Biochemist: How does a helical binder grip a surface of strands and loops where greasy side chains lie among charges, tyrosine hydroxyls and exposed backbone? It has to cover the nonpolar parts without stranding the polar ones. Our case is a cupin domain-containing protein from Actinomycetes and an 89-residue minibinder.

Target: MSPPHAGLRAEVIEGTLPAGAAIAYDEPPVPGLEQHLWLLQGRLRLTVQGDTHDLEPGDSLRFRLRGPSRFDCPGPTPARYVLTLVLP

Starting binder: SLRAAFREVLRELRRYVRENPTPEALKLYEQFKILQLVALSGERESARRKEELMASLFRSIVSDADGVSESTREEMEVVYREAQRALRQ

Backbone model:
């Protein structure tokens, strides 16, 4: 009889980034990690591979991490988002 | 179980983020979620590759964990070591 499941492939994070704050990764936590971000409230600026994406509530963005990445919340309110992480 | 051990630490870290709503706390939580994902992933990655990814992630986690209690840091390390052990079996 074969085993039922191989293991986790994906995780979901709900996060709130305070106004004026930023999270940066100098390199991908996992090279090639796929991220789906859905912005629920506030404003969020994502910088990936030198490209900057300005998101408003209801916007989403899917990308794979290849280098540095940065999430900025320009404000004036916090940014609330859902981030799905998928292993390559 | 390893899954339950991760769940307990992640509950503590989520509480920490709620009580300390800073970008540093959120990043720590996100990094530990990614560690869990790698550790509990199936056979998509070799054991050696997973061990390398986990080690790199945990170094970053430790460097970002200054604001977390010593007890929580100890639990995080215990879970990490349990994950390493599981890979080697």
């Amino acid at each position: 009889m074969s085993p039922p499941h191989a293991g986790l492939r994906a995780e979901v994070i709900e996060g709130t980034l305070p106004a004026g704050a930023a999270i940066a990764y100098d390199e991908p936590p996992v090279p090639g990690l796929e991220q789906h971000l859905w912005l629920l409230q506030g404003r969020l600026r994502l910088t990936v591979q030198g490209d900057t994406h300005d998101l408003e509530p209801g916007d989403s963005l899917r990308f794979r991490l290849r280098g540095p990445s940065r999430f900025d919340c320009p404000g004036p309110t916090p940014a609330r988002y859902v981030l799905t992480l998928v292993l390559p | 179980s390893l899954r339950a051990a991760f769940r307990e630490v992640l509950r503590e870290l989520r509480r920490y983020v709620r009580e300390n709503p800073t970008p540093e706390a959120l990043k720590l939580y996100e990094q530990f979620k990614i560690l869990q994902l790698v550790a509990l992933s199936g056979e998509r990655e070799s054991a050696r590759r997973k061990e390398e990814l986990m080690a790199s992630l945990f170094r970053s986690i430790v460097s970002d964990a200054d604001g977390v209690s010593e007890s929580t840091r100890e639990e995080m390390e215990v879970v990490y070591r349990e994950a390493q052990r599981a890979l080697r079996q």

Structural biologist: The complexes are all computer models, so every binding outcome is a prediction and none is a measurement. The binder's second helix lies across the target's strands, while its third reaches the target loop at P29 and V30. Each mutant is compared with the template, the best design so far.

Biochemist: What does K33A/Q36H/A65S/V78S do?

Structural biologist: It is predicted to bind more tightly and becomes the template. In the second helix, A33 gives up the lysine's salt bridge to target E11 and hydrogen bond to the V12 backbone. H36 keeps a hydrogen bond to E11 and adds packing against target L8. Neither serine makes steady contact. The salt bridge is evidently dispensable here, though no single substitution can take the credit.

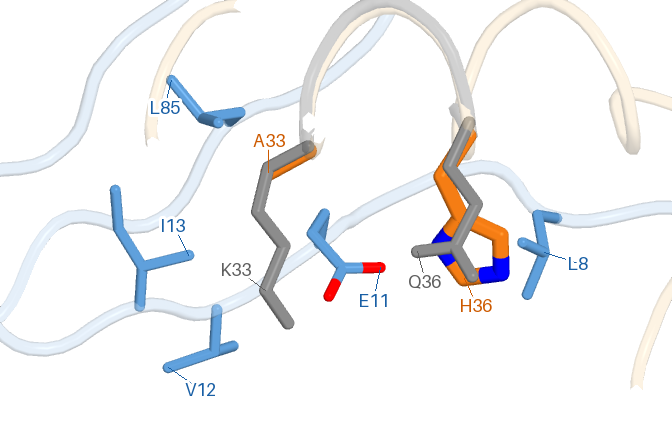
K33A and Q36H near target L8, E11, V12, I13 and L85, with old side chains gray, new ones orange and target residues blue. Only one of the repeated predictions is pictured each time, with dashes for its possible hydrogen bonds; the text follows the consensus of the predictions, so the two can differ.

Biochemist: And P23F/V38A/L40F?

Structural biologist: Predicted affinity decreases sharply, and the binder has no reliable placement. In the template, P23 rests against target P18 and A21, V38 grazes target V30 and L87, and L40 lies against target L8. The phenylalanines may be too bulky, but that is a guess.

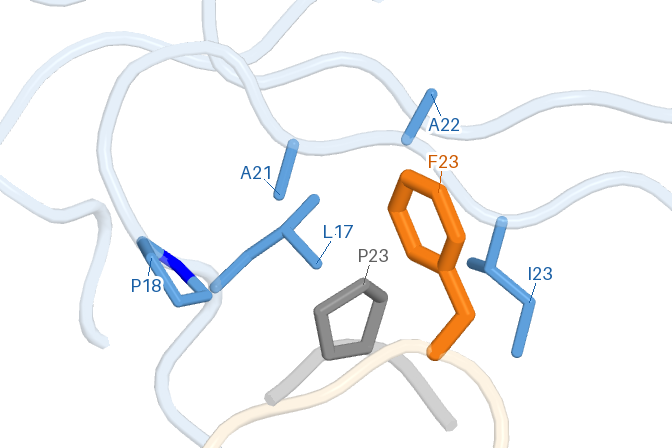
P23F beside target L17, P18, A21, A22 and I23.

Biochemist: How does P21D/L37F fare?

Structural biologist: It is predicted to bind more weakly. Loop position 21 only skims target P18 either way. Binder L37 nestles among target L8 through E11, L85 and L87. Phenylalanine keeps those neighbors and adds V86, but binder L26, I34 and H36 lose packing, suggesting that the ring disturbs how the helix sits.

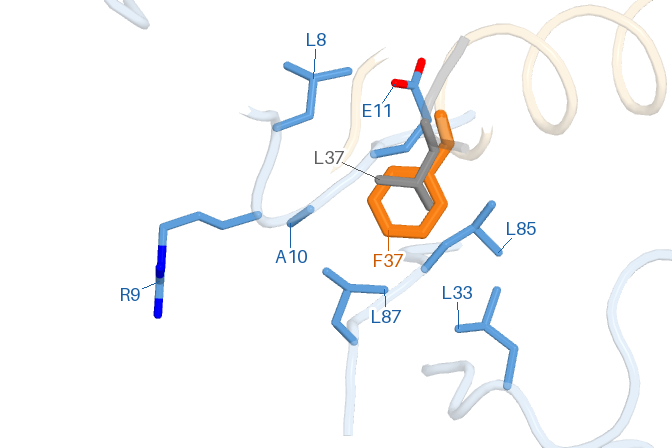
L37F among target L8, R9, A10, E11, L33, L85 and L87.

Biochemist: What about P23R/I34L?

Structural biologist: It ranks far worse. R23 only brushes the target around P18 and A21, where proline packs. L34 keeps target P29 and L33 and adds L85, yet binder Q31 loses target Y25 and binder L57 loses target P29. A local gain may come at the expense of the wider fit.

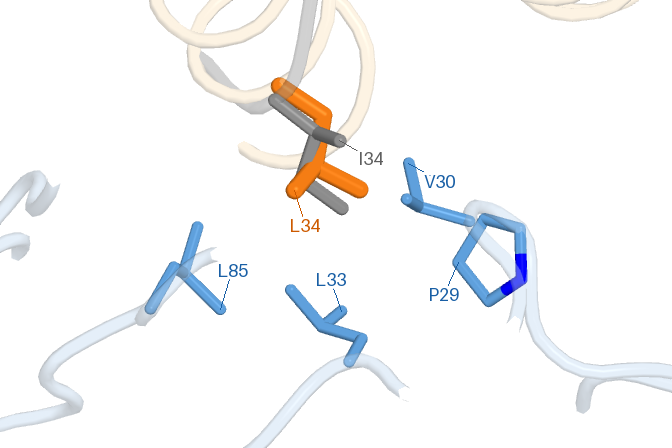
I34L with target P29, V30, L33 and L85.

Biochemist: And K27E/L53V?

Structural biologist: The pair is predicted to diminish binding greatly. E27 still lies against target I23 and Y25 but loses the lysine's hydrogen bond to the A24 backbone; a carboxylate cannot donate to a carbonyl. In the third helix, the shorter V53 hardly reaches target V30. Either loss could matter.

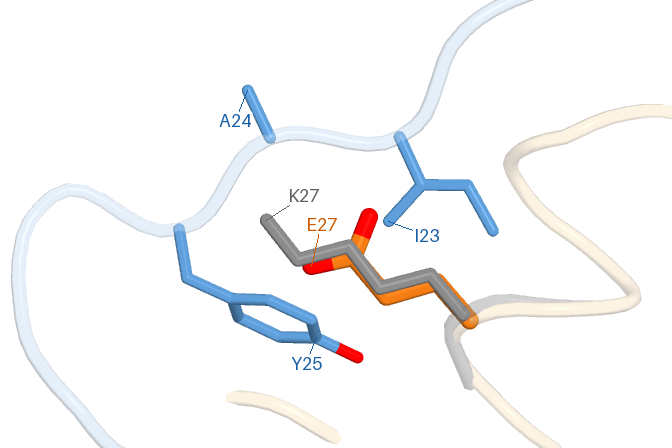
K27E next to target I23, A24 and Y25.

Biochemist: What happens with E30F/L53R?

Structural biologist: Predicted affinity falls steeply, with no trustworthy pose. The template's E30 packs against target I13 and hydrogen-bonds to target Y25 and Y81, bonds that phenylalanine cannot make. R53 also puts a charge where leucine covers target V30. Both are plausible liabilities.

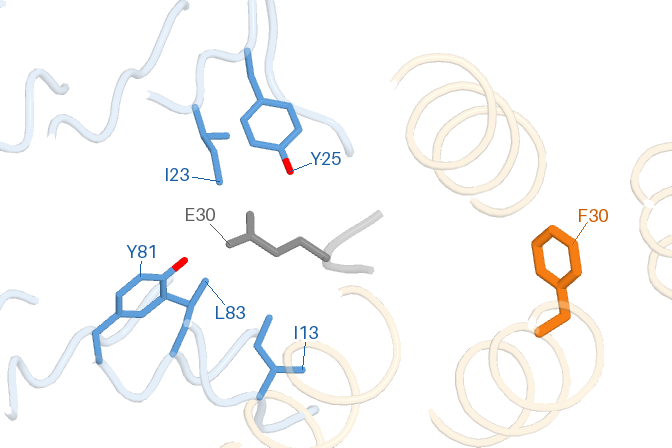
E30F, with the mutant laid onto the template's pose, near target I13, I23, Y25, Y81 and L83.

Biochemist: How about S41R/G42A/R49K/L53Y?

Structural biologist: This mutant is predicted to bind much more weakly. In the loop after the second helix, R41 gains packing on target L87 and a hydrogen bond to the P88 backbone, while A42 stays peripheral. K49 loses a faint touch on target P31, and Y53 covers both target V30 and P31. These mostly richer contacts don't explain the result.

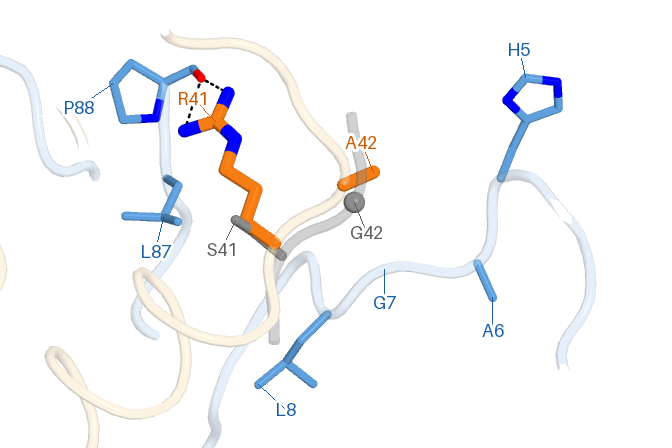
S41R and G42A near target H5, A6, G7, L8, L87 and P88.

Biochemist: And L26V/L37F/V38F?

Structural biologist: It ranks much worse. Binder L26 spans target G15, L17, I23 and Y81, whereas valine reaches only I23. F38 gains target V30, and F37 gains target L33 and V86 but loses L8. Binder E30 also loses its bond to target Y25. Extra bulk farther along the helix apparently cannot compensate.

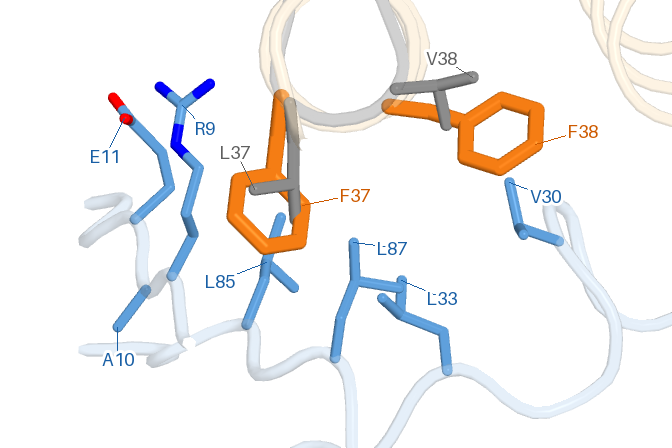
L37F and V38F with target R9, A10, E11, V30, L33, L85 and L87.

Biochemist: What of Q31F/L37I/L40F/L57F?

Structural biologist: Predicted affinity decreases substantially. F31 loses the glutamine's packing against target Y25, and I37 loses target L8. F40 and F57 merely keep the leucines' partners, target L8 and P29. The larger rings find nothing new, and even an isomer of leucine makes different contacts at 37.

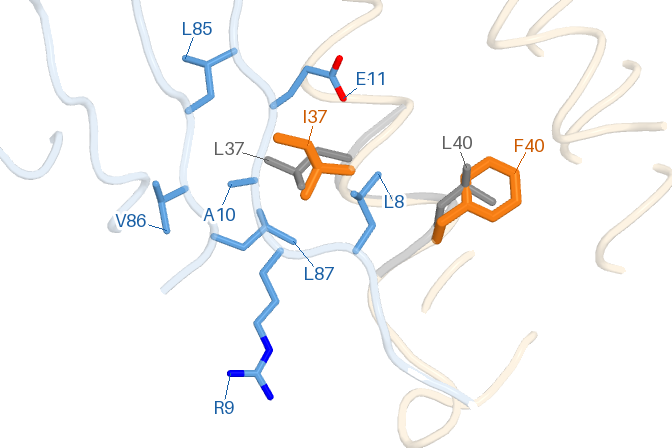
L37I and L40F beside target L8, R9, A10, E11, L85, V86 and L87.

Biochemist: And Y29V/Q31V/L40F/L57Y?

Structural biologist: These are predicted to diminish binding severely, leaving the pose uncertain. They replace the side chains that meet target I13, Y25, L8 and P29, respectively. Valine is short and a poor helix former, so two close together may weaken both the packing and the helix.

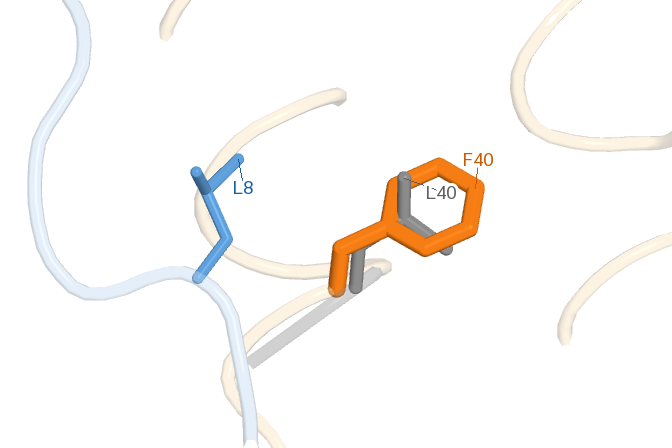
L40F beside target L8.

Biochemist: What does P21I/Q31L/A33H/I34S give?

Structural biologist: It ranks far worse and adopts a different pose. I21 and L31 have no steady contact, and S34 loses the isoleucine's packing against target P29 and L33. H33 now meets target I13 and hydrogen-bonds to Y25 and Y81, the partners of binder E30 in the template. Losing a nonpolar anchor may let the helix shift.

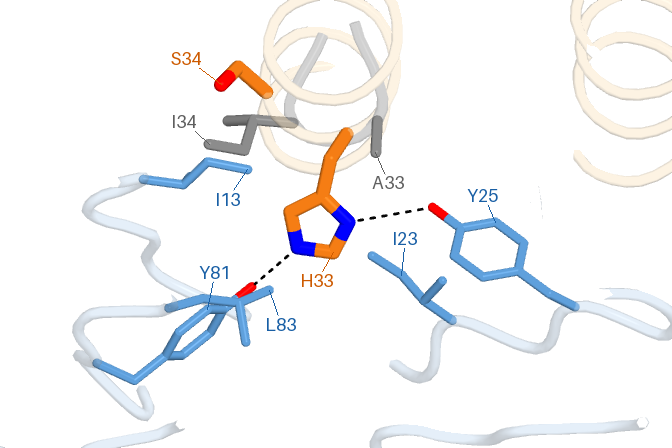
A33H and I34S, with the old binder laid onto the new pose, near target I13, I23, Y25, Y81 and L83.

Biochemist: And R3A/E30F/G42L?

Structural biologist: It is predicted to bind far more weakly, with no dependable pose. In this template, binder R3 in the first helix has no steady contact, and G42 only grazes target G7. E30F is shared with an earlier mutant that also could not be placed, which points toward the glutamate's lost hydrogen bonds without proving it.

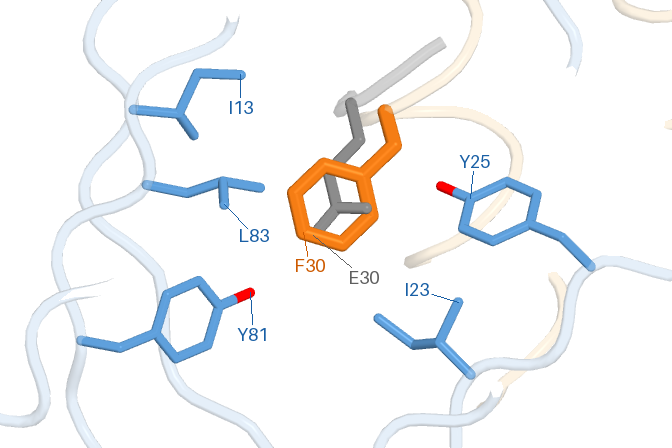
E30F among target I13, I23, Y25, Y81 and L83.

Biochemist: How does P23D/V38T/R44H/L53R compare?

Structural biologist: Predicted affinity drops greatly. D23 trades packing on target P18 for a hydrogen bond to the A22 backbone, T38 remains marginal, and R53 still meets target V30. H44 loses the arginine's packing against target R9 and its bond to the P88 backbone. That loop arginine may be useful despite the neighboring like charge.

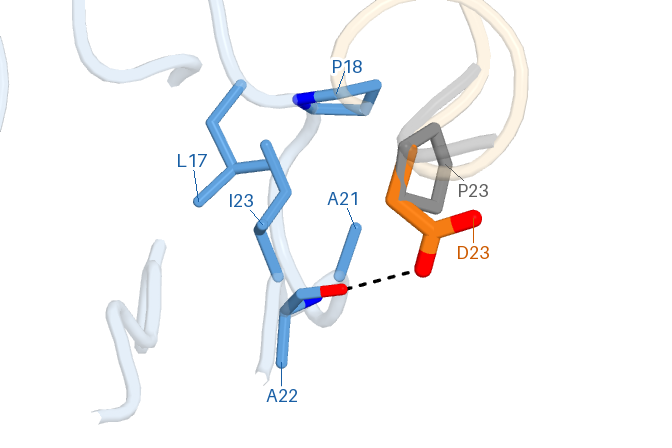
P23D near target L17, P18, A21, A22 and I23.

Biochemist: What about P23A/L40N/E45Y?

Structural biologist: This set is predicted to boost binding and becomes the template. A23 touches the target only lightly. N40 preserves both the packing and the backbone-to-backbone hydrogen bond with target L8. In the loop, Y45 packs against target L87 where glutamate had no steady partner, and binder R44 joins it, so covering that leucine may help. Binder E30 swaps its bond to target Y81 for one to Q35, and H36 loses its bond to target E11.

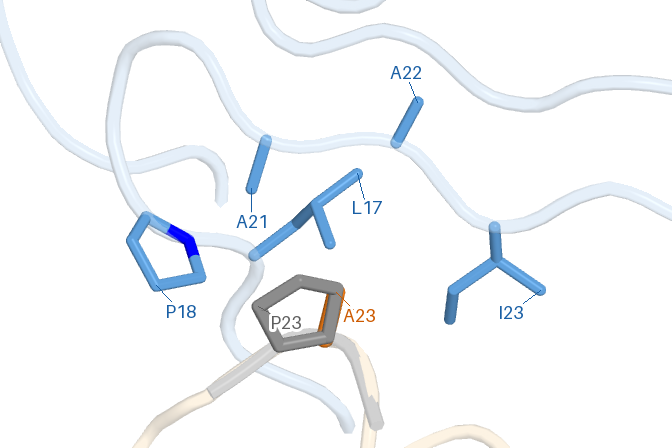
P23A alongside target L17, P18, A21, A22 and I23.

Biochemist: And L37F/N40D/L57Q?

Structural biologist: It ranks far worse. D40 forms a salt bridge with target R9 but gives up the backbone pairing and packing with L8. F37 also loses target L8, and polar Q57 scarcely reaches target P29. The new charge pair seems a poor exchange for those contacts.

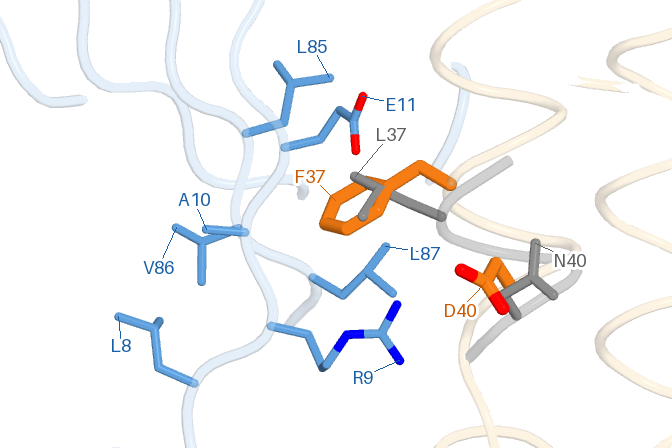
L37F and N40D with target L8, R9, A10, E11, L85, V86 and L87.

Biochemist: What does Y29L/H36Y do?

Structural biologist: Predicted affinity increases, so both substitutions are kept. L29 maintains the packing against target I13, while Y36 spreads its larger ring over target L8 and E11. Binder R14, in the first helix, now forms a salt bridge with target E11 and a hydrogen bond to the V12 backbone, the interactions K33 originally made. Binder E30 gains packing on target L83 but loses it on Y25, along with its Q35 bond, and Y45 leaves target L87. The benefit may partly lie in recruiting the first helix.

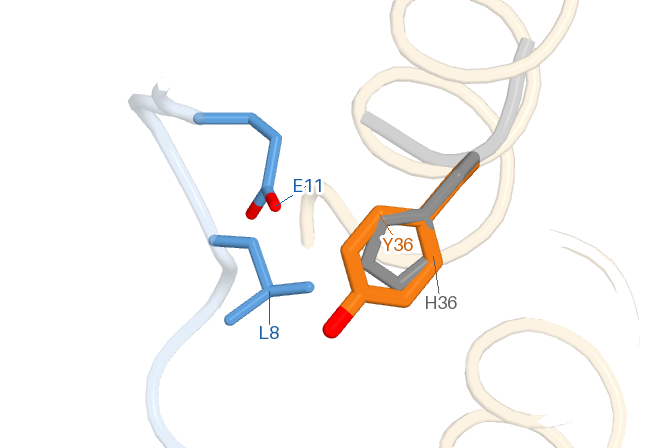
H36Y against target L8 and E11.

Biochemist: Which design is best overall?

Structural biologist: That last template, which carries P23A/Y29L/K33A/Q36Y/L40N/E45Y/A65S/V78S. It is predicted to bind far more tightly than the starting design, and its interface is modeled with confidence.

Final binder: SLRAAFREVLRELRRYVRENPTAEALKLLEQFAILYLVANSGERYSARRKEELMASLFRSIVSDSDGVSESTREEMESVYREAQRALRQ

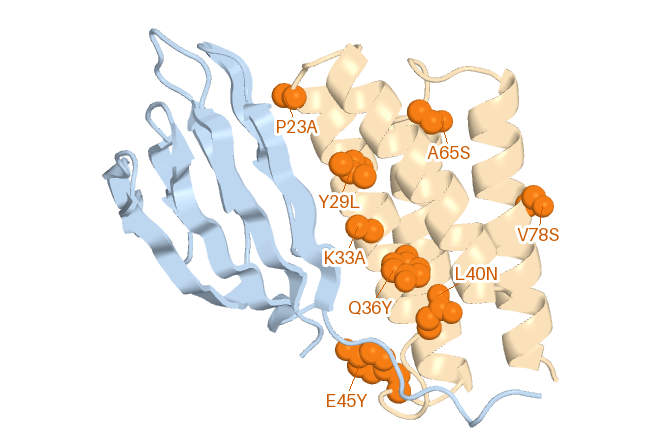
The final complex, with the target pale blue, the binder pale orange and side chains that differ from the start as orange spheres.

Biochemist: So what does this target want from a binder?

Structural biologist: The predictions favor a helix with well-fitted aliphatic side chains: L26 over target L17 and I23, L29 on I13, I34 against P29 and L33, and L37 among L8, A10, L85 and L87. Binder L53 and L57 extend that cover to target V30 and P29. Alanine suits binder positions 23 and 33, and tyrosine suits 36.

Polar groups are favored where they have specific partners: binder K27 with the target's A24 backbone, E30 with Y25, R14 with E11 and the V12 backbone, and R44 and Y45 with the P88 backbone. Binder Q31 packs against target Y25, and position 40, leucine or asparagine, keeps its backbone paired with target L8.

The predictions disfavor phenylalanine at binder positions 30, 37 and 40, shorter side chains at 26 and 34, an acid at 27 or 40, and replacing Q31, L53 or L57. Because substitutions always come in groups, these preferences are inferences, but added bulk or a new salt bridge does not reliably improve predicted binding.